Designing a minibinder against an archaeal ADP-ribose pyrophosphatase

Target, an ADP-ribose pyrophosphatase from Archaea: MSITRSSHRDGAKAFIQRGSEVLVTRERRSDGSIYYSLPGGGIEPGESTHDAVKRELSEELGCAGTVGNCLGSCSYTHQSIDATTEYELFAVRLHGEPAPDEREGIVGVEWHRPAAVPELMLDPLAEAVRQTTSPAAPK

Starting minibinder, 65 residues: NELSELEEQFEALMEMAIAAEEAAEEASEESDDPEETREAWDRFFDLVEQLQFVEQLIRRKEAQQ

This is the structural model for those sequences.
Amino acid sequence: MSITRSSHRDGAKAFIQRGSEVLVTRERRSDGSIYYSLPGGGIEPGESTHDAVKRELSEELGCAGTVGNCLGSCSYTHQSIDATTEYELFAVRLHGEPAPDEREGIVGVEWHRPAAVPELMLDPLAEAVRQTTSPAAPK
Amino acid sequence: NELSELEEQFEALMEMAIAAEEAAEEASEESDDPEETREAWDRFFDLVEQLQFVEQLIRRKEAQQ
């Protein structure tokens, strides 16, 4: 019998800019709650982070994309359950218009300035978005 | 009564996350299907993320009043 360790997930999120705004996903869970995030999700075993981002763009938005540099990261740990999720944020140029996939729980997309992302976004992710676009040069 | 509703959501999500973790651990040890095990862990981490979000909303509402 081995001792169970705390649970950990690695993931990647897409930071997609249009002018001074970043794309956020509007998401609905099965309990009807609405929240906002960035496109992306967990990295599969044996998958590179760039390939994970490309896969998630296809699944969540029906789009291909060019994945560039890592722009930042965030992590969060839930004390009661002892679980940690870590995300890296990557610059992404979408090819085409996003078509949110409701089977993935994505009910829409919105464009927001990084300093004004929706309040219904996890605080660590919102902070990473704000830090990522501060002083950044246009590409 | 938004705070009360959020607190009910928190408790329900906590129960679901605990059950999902137990199911994922059981699948890791007993399932012959690696996709089943992966999906079980994905469900667990999705619930944990929801739980953290609801906890954030609770703290925000408490700070407002």
């Amino acid at each position: 019998m081995s001792i169970t360790r705390s649970s950990h997930r690695d993931g990647a999120k897409a930071f997609i800019q249009r002018g001074s705004e970043v794309l956020v996903t509007r998401e609905r869970r099965s309990d009807g709650s609405i929240y906002y995030s960035l496109p992306g999700g967990g990295i599969e075993p044996g998958e590179s982070t760039h390939d994970a981002v490309k896969r998630e763009l296809s699944e969540e938005l029906g789009c291909a994309g060019t994945v560039g540099n890592c722009l930042g990261s965030c992590s969060y740990t839930h004390q009661s359950i002892d679980a940690t999720t870590e995300y890296e944020l990557f610059a992404v140029r979408l090819h085409g218009e996003p078509a949110p996939d409701e089977r993935e729980g994505i009910v829409g997309v919105e464009w927001h300035r990084p300093a004004a992302v929706p309040e219904l976004m996890l605080d660590p992710l919102a902070e990473a978005v704000r830090q990522t676009t501060s002083p950044a040069a246009p590409k | 009564n938004e705070l009360s509703e959020l607190e009910e959501q928190f408790e329900a999500l906590m129960e679901m996350a605990i059950a999902a973790e137990e199911a994922a651990e059981e699948a890791s040890e007993e399932s012959d299907d690696p996709e089943e095990t992966r999906e079980a862990w994905d469900r667990f981490f999705d619930l944990v993320e929801q739980l953290q979000f609801v906890e954030q909303l609770i703290r925000r509402k408490e700070a407002q009043q």

The starting binder meets the target mainly through its second helix. The site includes the target's positively charged R9 and R29, a stretch of strand and loop bearing Y76, H78, I81 and A83, and a largely hydrophobic patch formed by Y35 and loop residues L120 to L122. All structures and outcomes here are computed, not measured, so real binding may differ.

Each round makes replacements in the baseline, the best design so far. Replacements are always in the binder.

Round 1. Binder E55 hydrogen-bonds to target H78, Q56 bonds to target M121 and D123, and L57 grazes target L120. What do E55S, Q56R and L57V do?

Prediction: The set is computed to be strongly unfavorable, and the baseline stays. No reliable binding arrangement emerges. Serine may be too short and arginine too long to preserve the hydrogen bonds, but their effects cannot be separated.

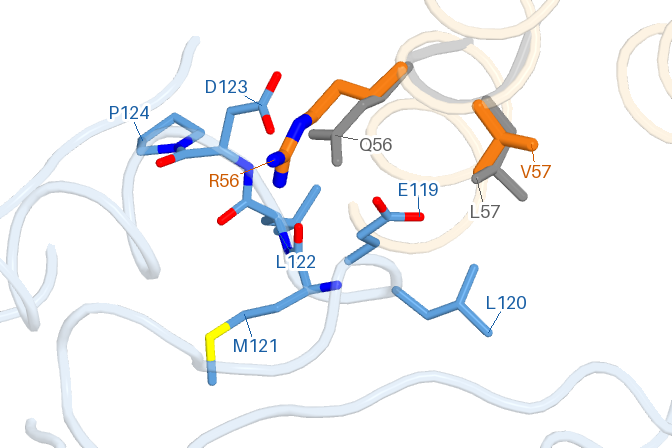
Q56R and L57V with target E119 to P124; in the close-ups, old side chains are gray, new ones orange and target residues blue. Each close-up shows one of several predicted models, with close polar atoms joined by dashes; the text follows the consensus of the predictions, so the two can differ.

Round 2. Binder R38 has no lasting target contact, while F45 rests against target S7, H8 and R9. How does R38D with F45H fare?

Prediction: These replacements are predicted to destabilize the complex greatly and are dropped. The binder's placement becomes uncertain. Histidine, smaller and more polar than phenylalanine, may cover this surface poorly, though the charge reversal could also contribute.

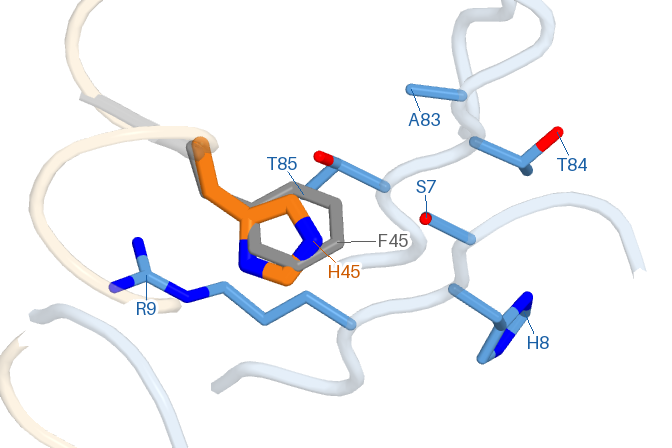
F45H with target S7 to R9 and A83 to T85.

Round 3. Binder R38 still lacks a steady partner, and D42 only brushes target R9. What follows from R38W and D42K?

Prediction: The result is computed to be highly unfavorable, leaving the baseline unchanged. There is no dependable model of the new contacts, but repulsion between lysine and the target's R9 is a plausible cause.

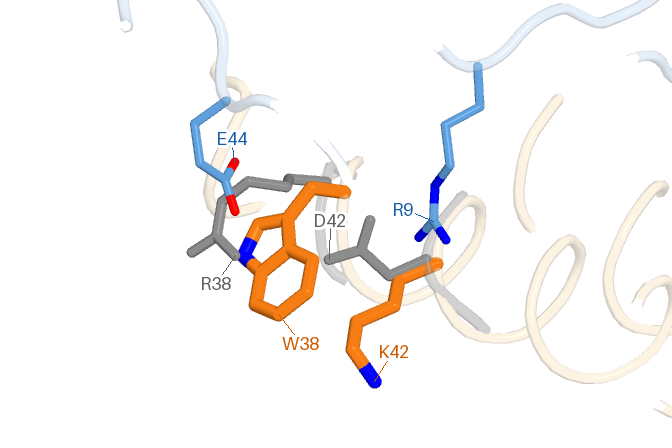
R38W and D42K with target R9 and E44.

Round 4. Binder F44 lies against target I81 and A83, and Q52 against target Y76 and H78. What is the effect of F44Q with Q52R?

Prediction: The pair is predicted to destabilize the complex severely and is discarded. The binder finds no convincing position. Glutamine probably suits the nonpolar I81 and A83 poorly, and arginine may be hard to accommodate at 52.

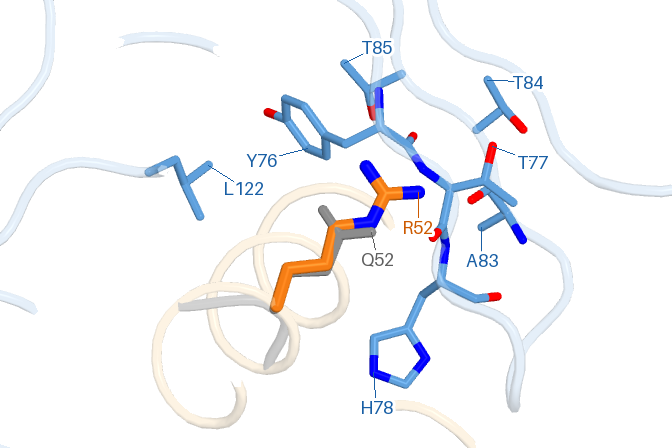
Q52R with target residues including Y76, H78 and L122.

Round 5. In the binder's first helix, Q9 lightly touches target D31, and E21 skims target S7 and I81. What happens with Q9R and E21K?

Prediction: Together they are computed to be favorable, and both enter the baseline. Binder R9 forms a salt bridge with target D31, and K21 hydrogen-bonds to the backbone of target I81. Binder F10 and R38 also gain contact with target H78 and E44, respectively. The long, positive side chains likely help the first helix reach the target.

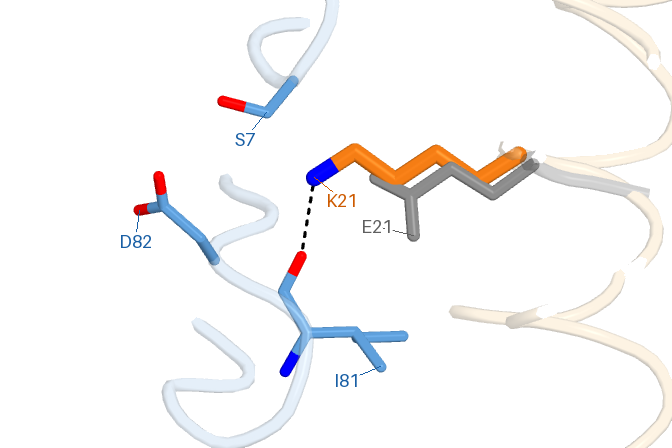
E21K with target S7, I81 and D82.

Round 6. Binder R38 now pairs with target E44, D42 pairs with target R9, and F53 contacts target Y35, L120 and L122. How do R38W, D42E and F53I compare?

Prediction: The trio is predicted to stabilize the complex and is carried forward. W38 spreads over target G42 to P45, hydrogen-bonding to the I43 backbone. E42 keeps the salt bridge and adds packing against target R9, while I53 retains target Y35 and L122. Since W38 also appears in round 3, that loss more likely stems from the lysine at 42.

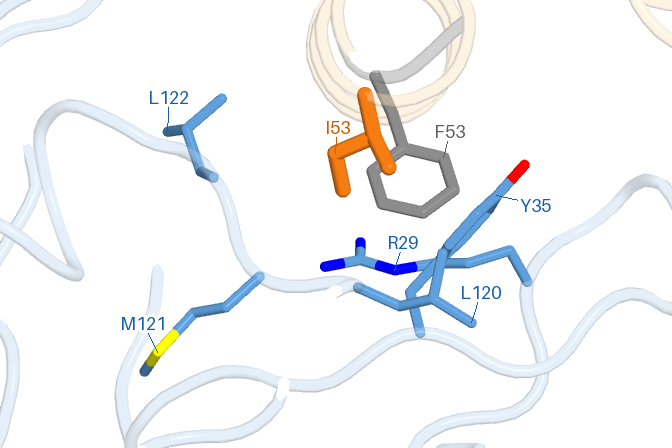
F53I with target R29, Y35 and L120 to L122.

Round 7. Binder E49 forms a salt bridge with target R29, touches Y76 and hydrogen-bonds to Y87; binder E55 bonds to target H78. What do E49A and E55Q bring?

Prediction: Computed to be strongly unfavorable, they are not kept. No trustworthy bound structure results. Alanine can make neither of E49's polar interactions, which seems a likelier cause than the milder change at 55.

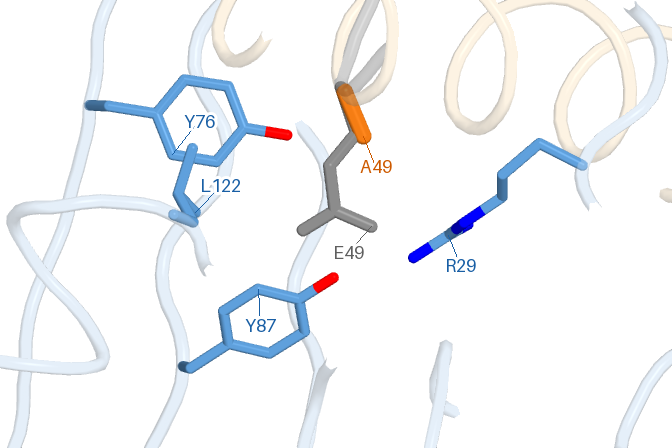
E49A with target R29, Y76, Y87 and L122.

Round 8. Binder V48 sits against target H78, I81 and A83, and L57 against target L120. What comes of V48A with L57V?

Prediction: This pair is computed to be favorable and joins the baseline. A48 makes only faint contact, and V57 meets target E119. Binder F45 gains packing with target A83, and binder D46 and E49 gain hydrogen bonds to target S30 and Y76, although binder Q56 loses some contacts. Smaller side chains may let the helix settle more comfortably.

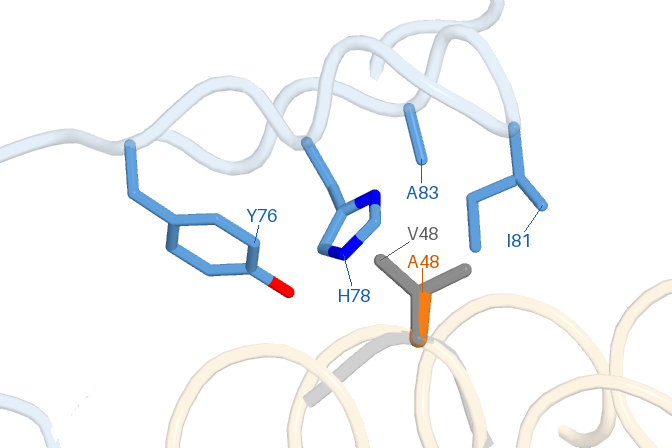
V48A with target Y76, H78, I81 and A83.

Round 9. Binder E42 pairs with target R9, while E49 engages target R29, Y76, Y87 and L122. How does the complex respond to E42A and E49L?

Prediction: The change is predicted to destabilize it, so the baseline holds. The binder adopts a different position, with A42 on target L71 and L49 on target K13 and Y87. The two salt bridges probably help set its original alignment.

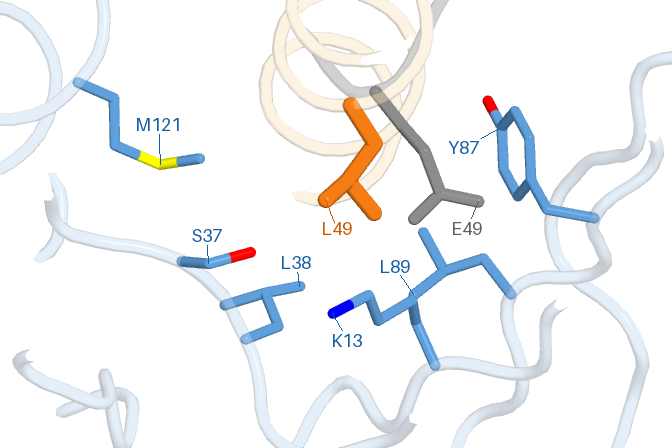
E49L with target residues including K13, Y87 and M121.

Round 10. The same binder glutamates still face target R9 and R29. What about E42W and E49I?

Prediction: This version is computed to be very unfavorable and is set aside. W42 covers target R9 and G42 to E44, while I49 contacts target T85. Both positions lose their salt bridges, and nonpolar contact apparently cannot compensate, even with binder D46 now pairing with target R9.

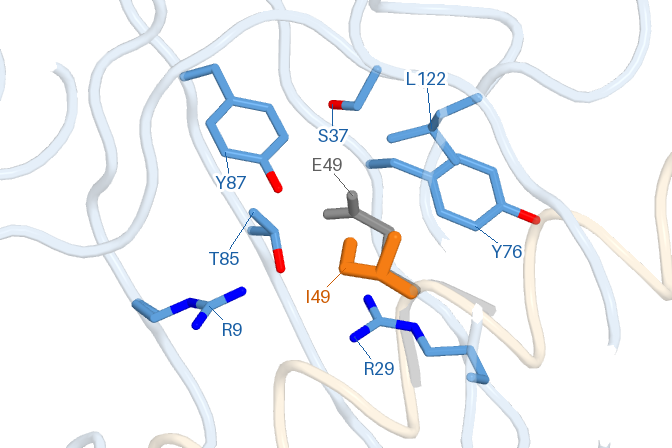
E49I with target residues including R29, Y76, T85 and Y87.

Round 11. Binder A48 hardly reaches target Y76, I81 and A83, E49 bonds to target R29, Y76 and Y87, and V57 touches target E119. What results from A48I, E49Y and V57Y?

Prediction: They are predicted to destabilize the complex sharply, and none is retained. The binder cannot be placed reliably. Losing the charge at 49 may be enough, and the added bulk could also crowd the interface.

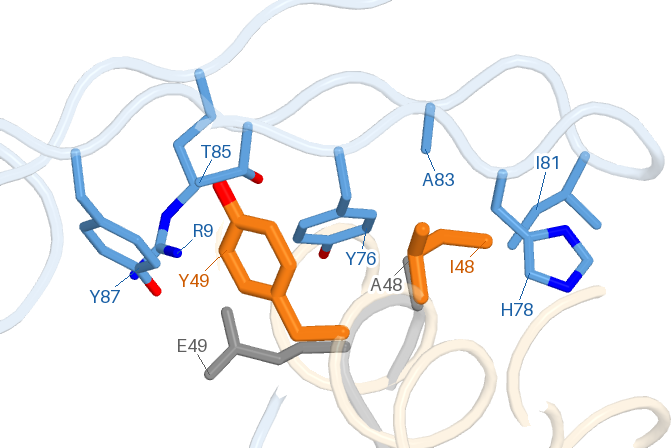
E49Y and A48I with target residues including Y76, H78, I81 and Y87.

Round 12. Binder F44 contacts target I81 and A83, and L51 contacts target H78 and I81. Where do F44A and L51Y lead?

Prediction: The outcome is computed to be strongly unfavorable, and the baseline stands. Y51 hydrogen-bonds to target S80, but A44 scarcely reaches I81, and binder E49 loses contacts with target Y76 and Y87. As in round 4, removing the ring at 44 may cost important hydrophobic packing.

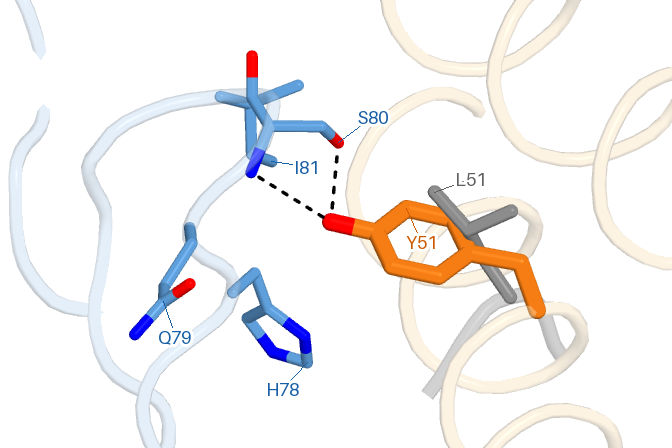
L51Y with target H78 to I81.

Round 13. Binder F10 currently has no steady partner, E55 hydrogen-bonds to target H78, and K61 pairs with target E119. What do F10Y, E55D and K61R change?

Prediction: The combination is predicted to stabilize the complex and becomes the baseline. Y10 lies against target H78 and hydrogen-bonds to it, D55 touches it, and binder Q52 trades packing on it for a hydrogen bond. R61 preserves the salt bridge. The benefit plausibly comes from the reorganized network around H78, though no single replacement can be credited.

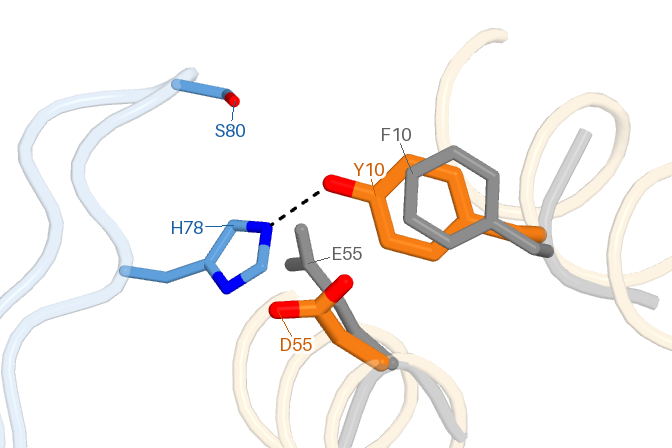
F10Y and E55D with target H78 and S80.

Round 14. Binder E49 retains its bonds to target R29, Y76 and Y87, while Q52 touches target Y76 and L122 and bonds to H78. How do E49A and Q52L perform?

Prediction: The baseline remains, as the pair is computed to be highly unfavorable. The bound arrangement is unresolved. Neither new side chain can form hydrogen bonds, which probably leaves central polar groups on the target without partners.

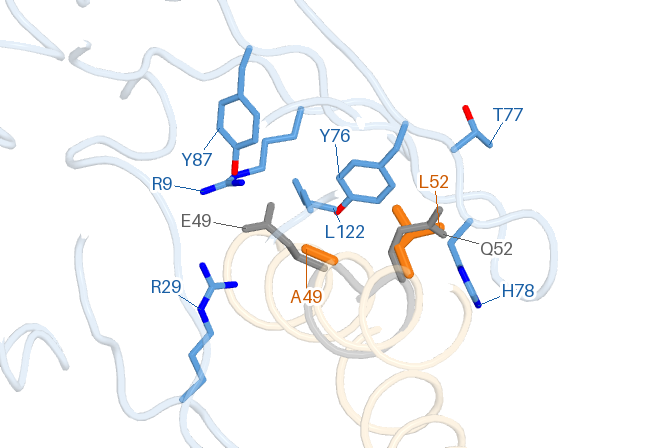
E49A and Q52L with target residues including R29, Y76, H78 and Y87.

Round 15. Binder R9 bonds to target D31 and Y35, Q50 to target S30 and D31, and Q52 to target H78. What is expected of R9Q, Q50R and Q52F?

Prediction: These are predicted to destabilize the complex and are left behind. Q9 keeps only the bond to Y35. R50 takes over the salt bridge to D31 but comes close to the target's positive R29. F52 packs broadly but has no hydrogen bond to H78. Repulsion and lost hydrogen bonds may outweigh the extra packing.

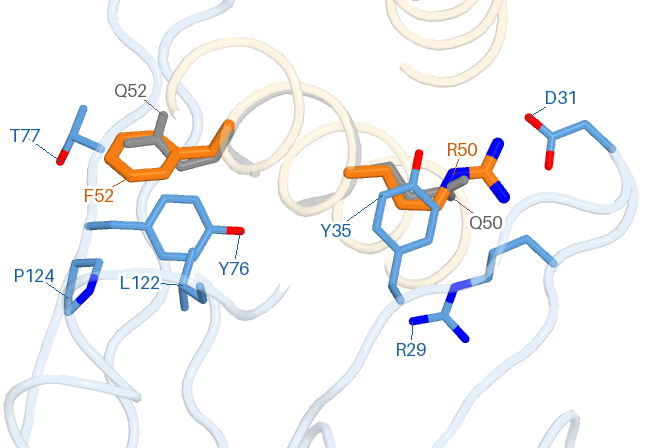
Q50R and Q52F with target residues including R29, D31, Y76 and L122.

Round 16. Binder K21 bonds to the backbone of target I81, E42 pairs with target R9, and I53 rests on target Y35 and L120 to L122. What do K21S, E42R and I53F produce?

Prediction: The set is computed to be strongly unfavorable and is not adopted. No clear binding position appears. Earlier baselines tolerate F53, so suspicion falls on a positive charge facing target R9, as in round 3, and perhaps on serine's shorter reach.

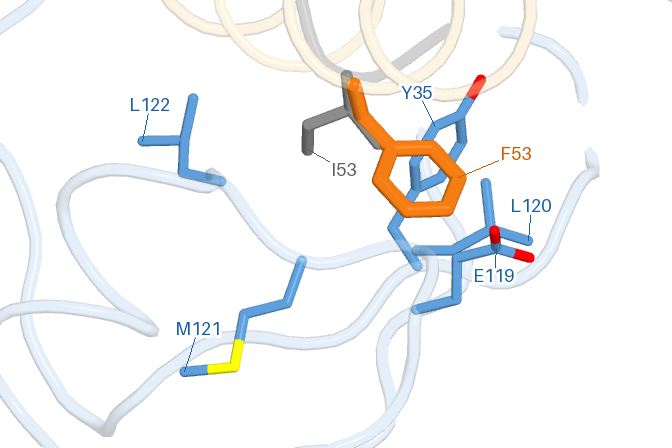
I53F with target Y35 and E119 to L122.

The best design carries Q9R, F10Y, E21K, R38W, D42E, V48A, F53I, E55D, L57V and K61R, from rounds 5, 6, 8 and 13. It is predicted to form a far more stable complex than the starting design, and its interface is modelled with confidence.

Final sequence: NELSELEERYEALMEMAIAAKEAAEEASEESDDPEETWEAWERFFDLAEQLQIVDQVIRRREAQQ

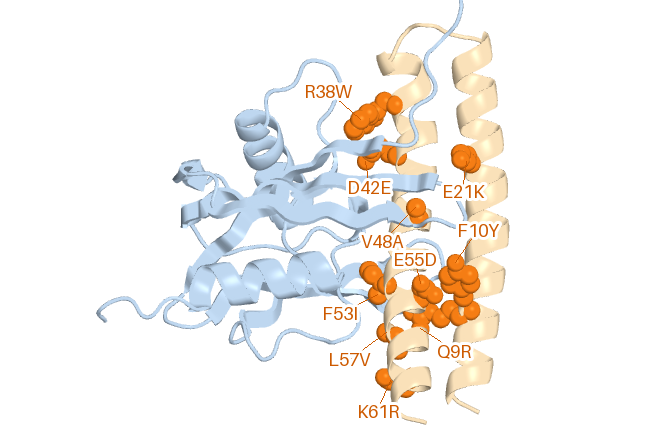
The whole final complex, with the target pale blue, the binder pale orange and side chains that differ from the start as orange spheres.

The predictions favor acidic binder residues opposite the target's arginines: E42 for target R9, and D46 and E49 for target R29. Every variant lacking E49, which also engages target Y76 and Y87, fares worse, although each carries other replacements too. Positive side chains fit opposite the target's acids, with binder R9 at target D31 and binder R60 and R61 at target E119.

For packing, the models favor aromatic rings at binder 38, 44 and 45, covering target G42 to P45, I81 and A83, and S7 to R9, respectively. Compact nonpolar residues suit binder 48, 53 and 57. Hydrogen-bonding side chains complete the interface: binder Y10 and Q52 at target H78, K21 at target I81, Q50 at target S30, and Q56 at target M121 and D123.

The predictions weigh against a positive charge at binder 42, loss of the acid at 49, smaller or more polar residues at 44 and 45, and giving up the glutamines at 50, 52 and 56. Because the replacements all come in groups, each of these preferences remains an inference.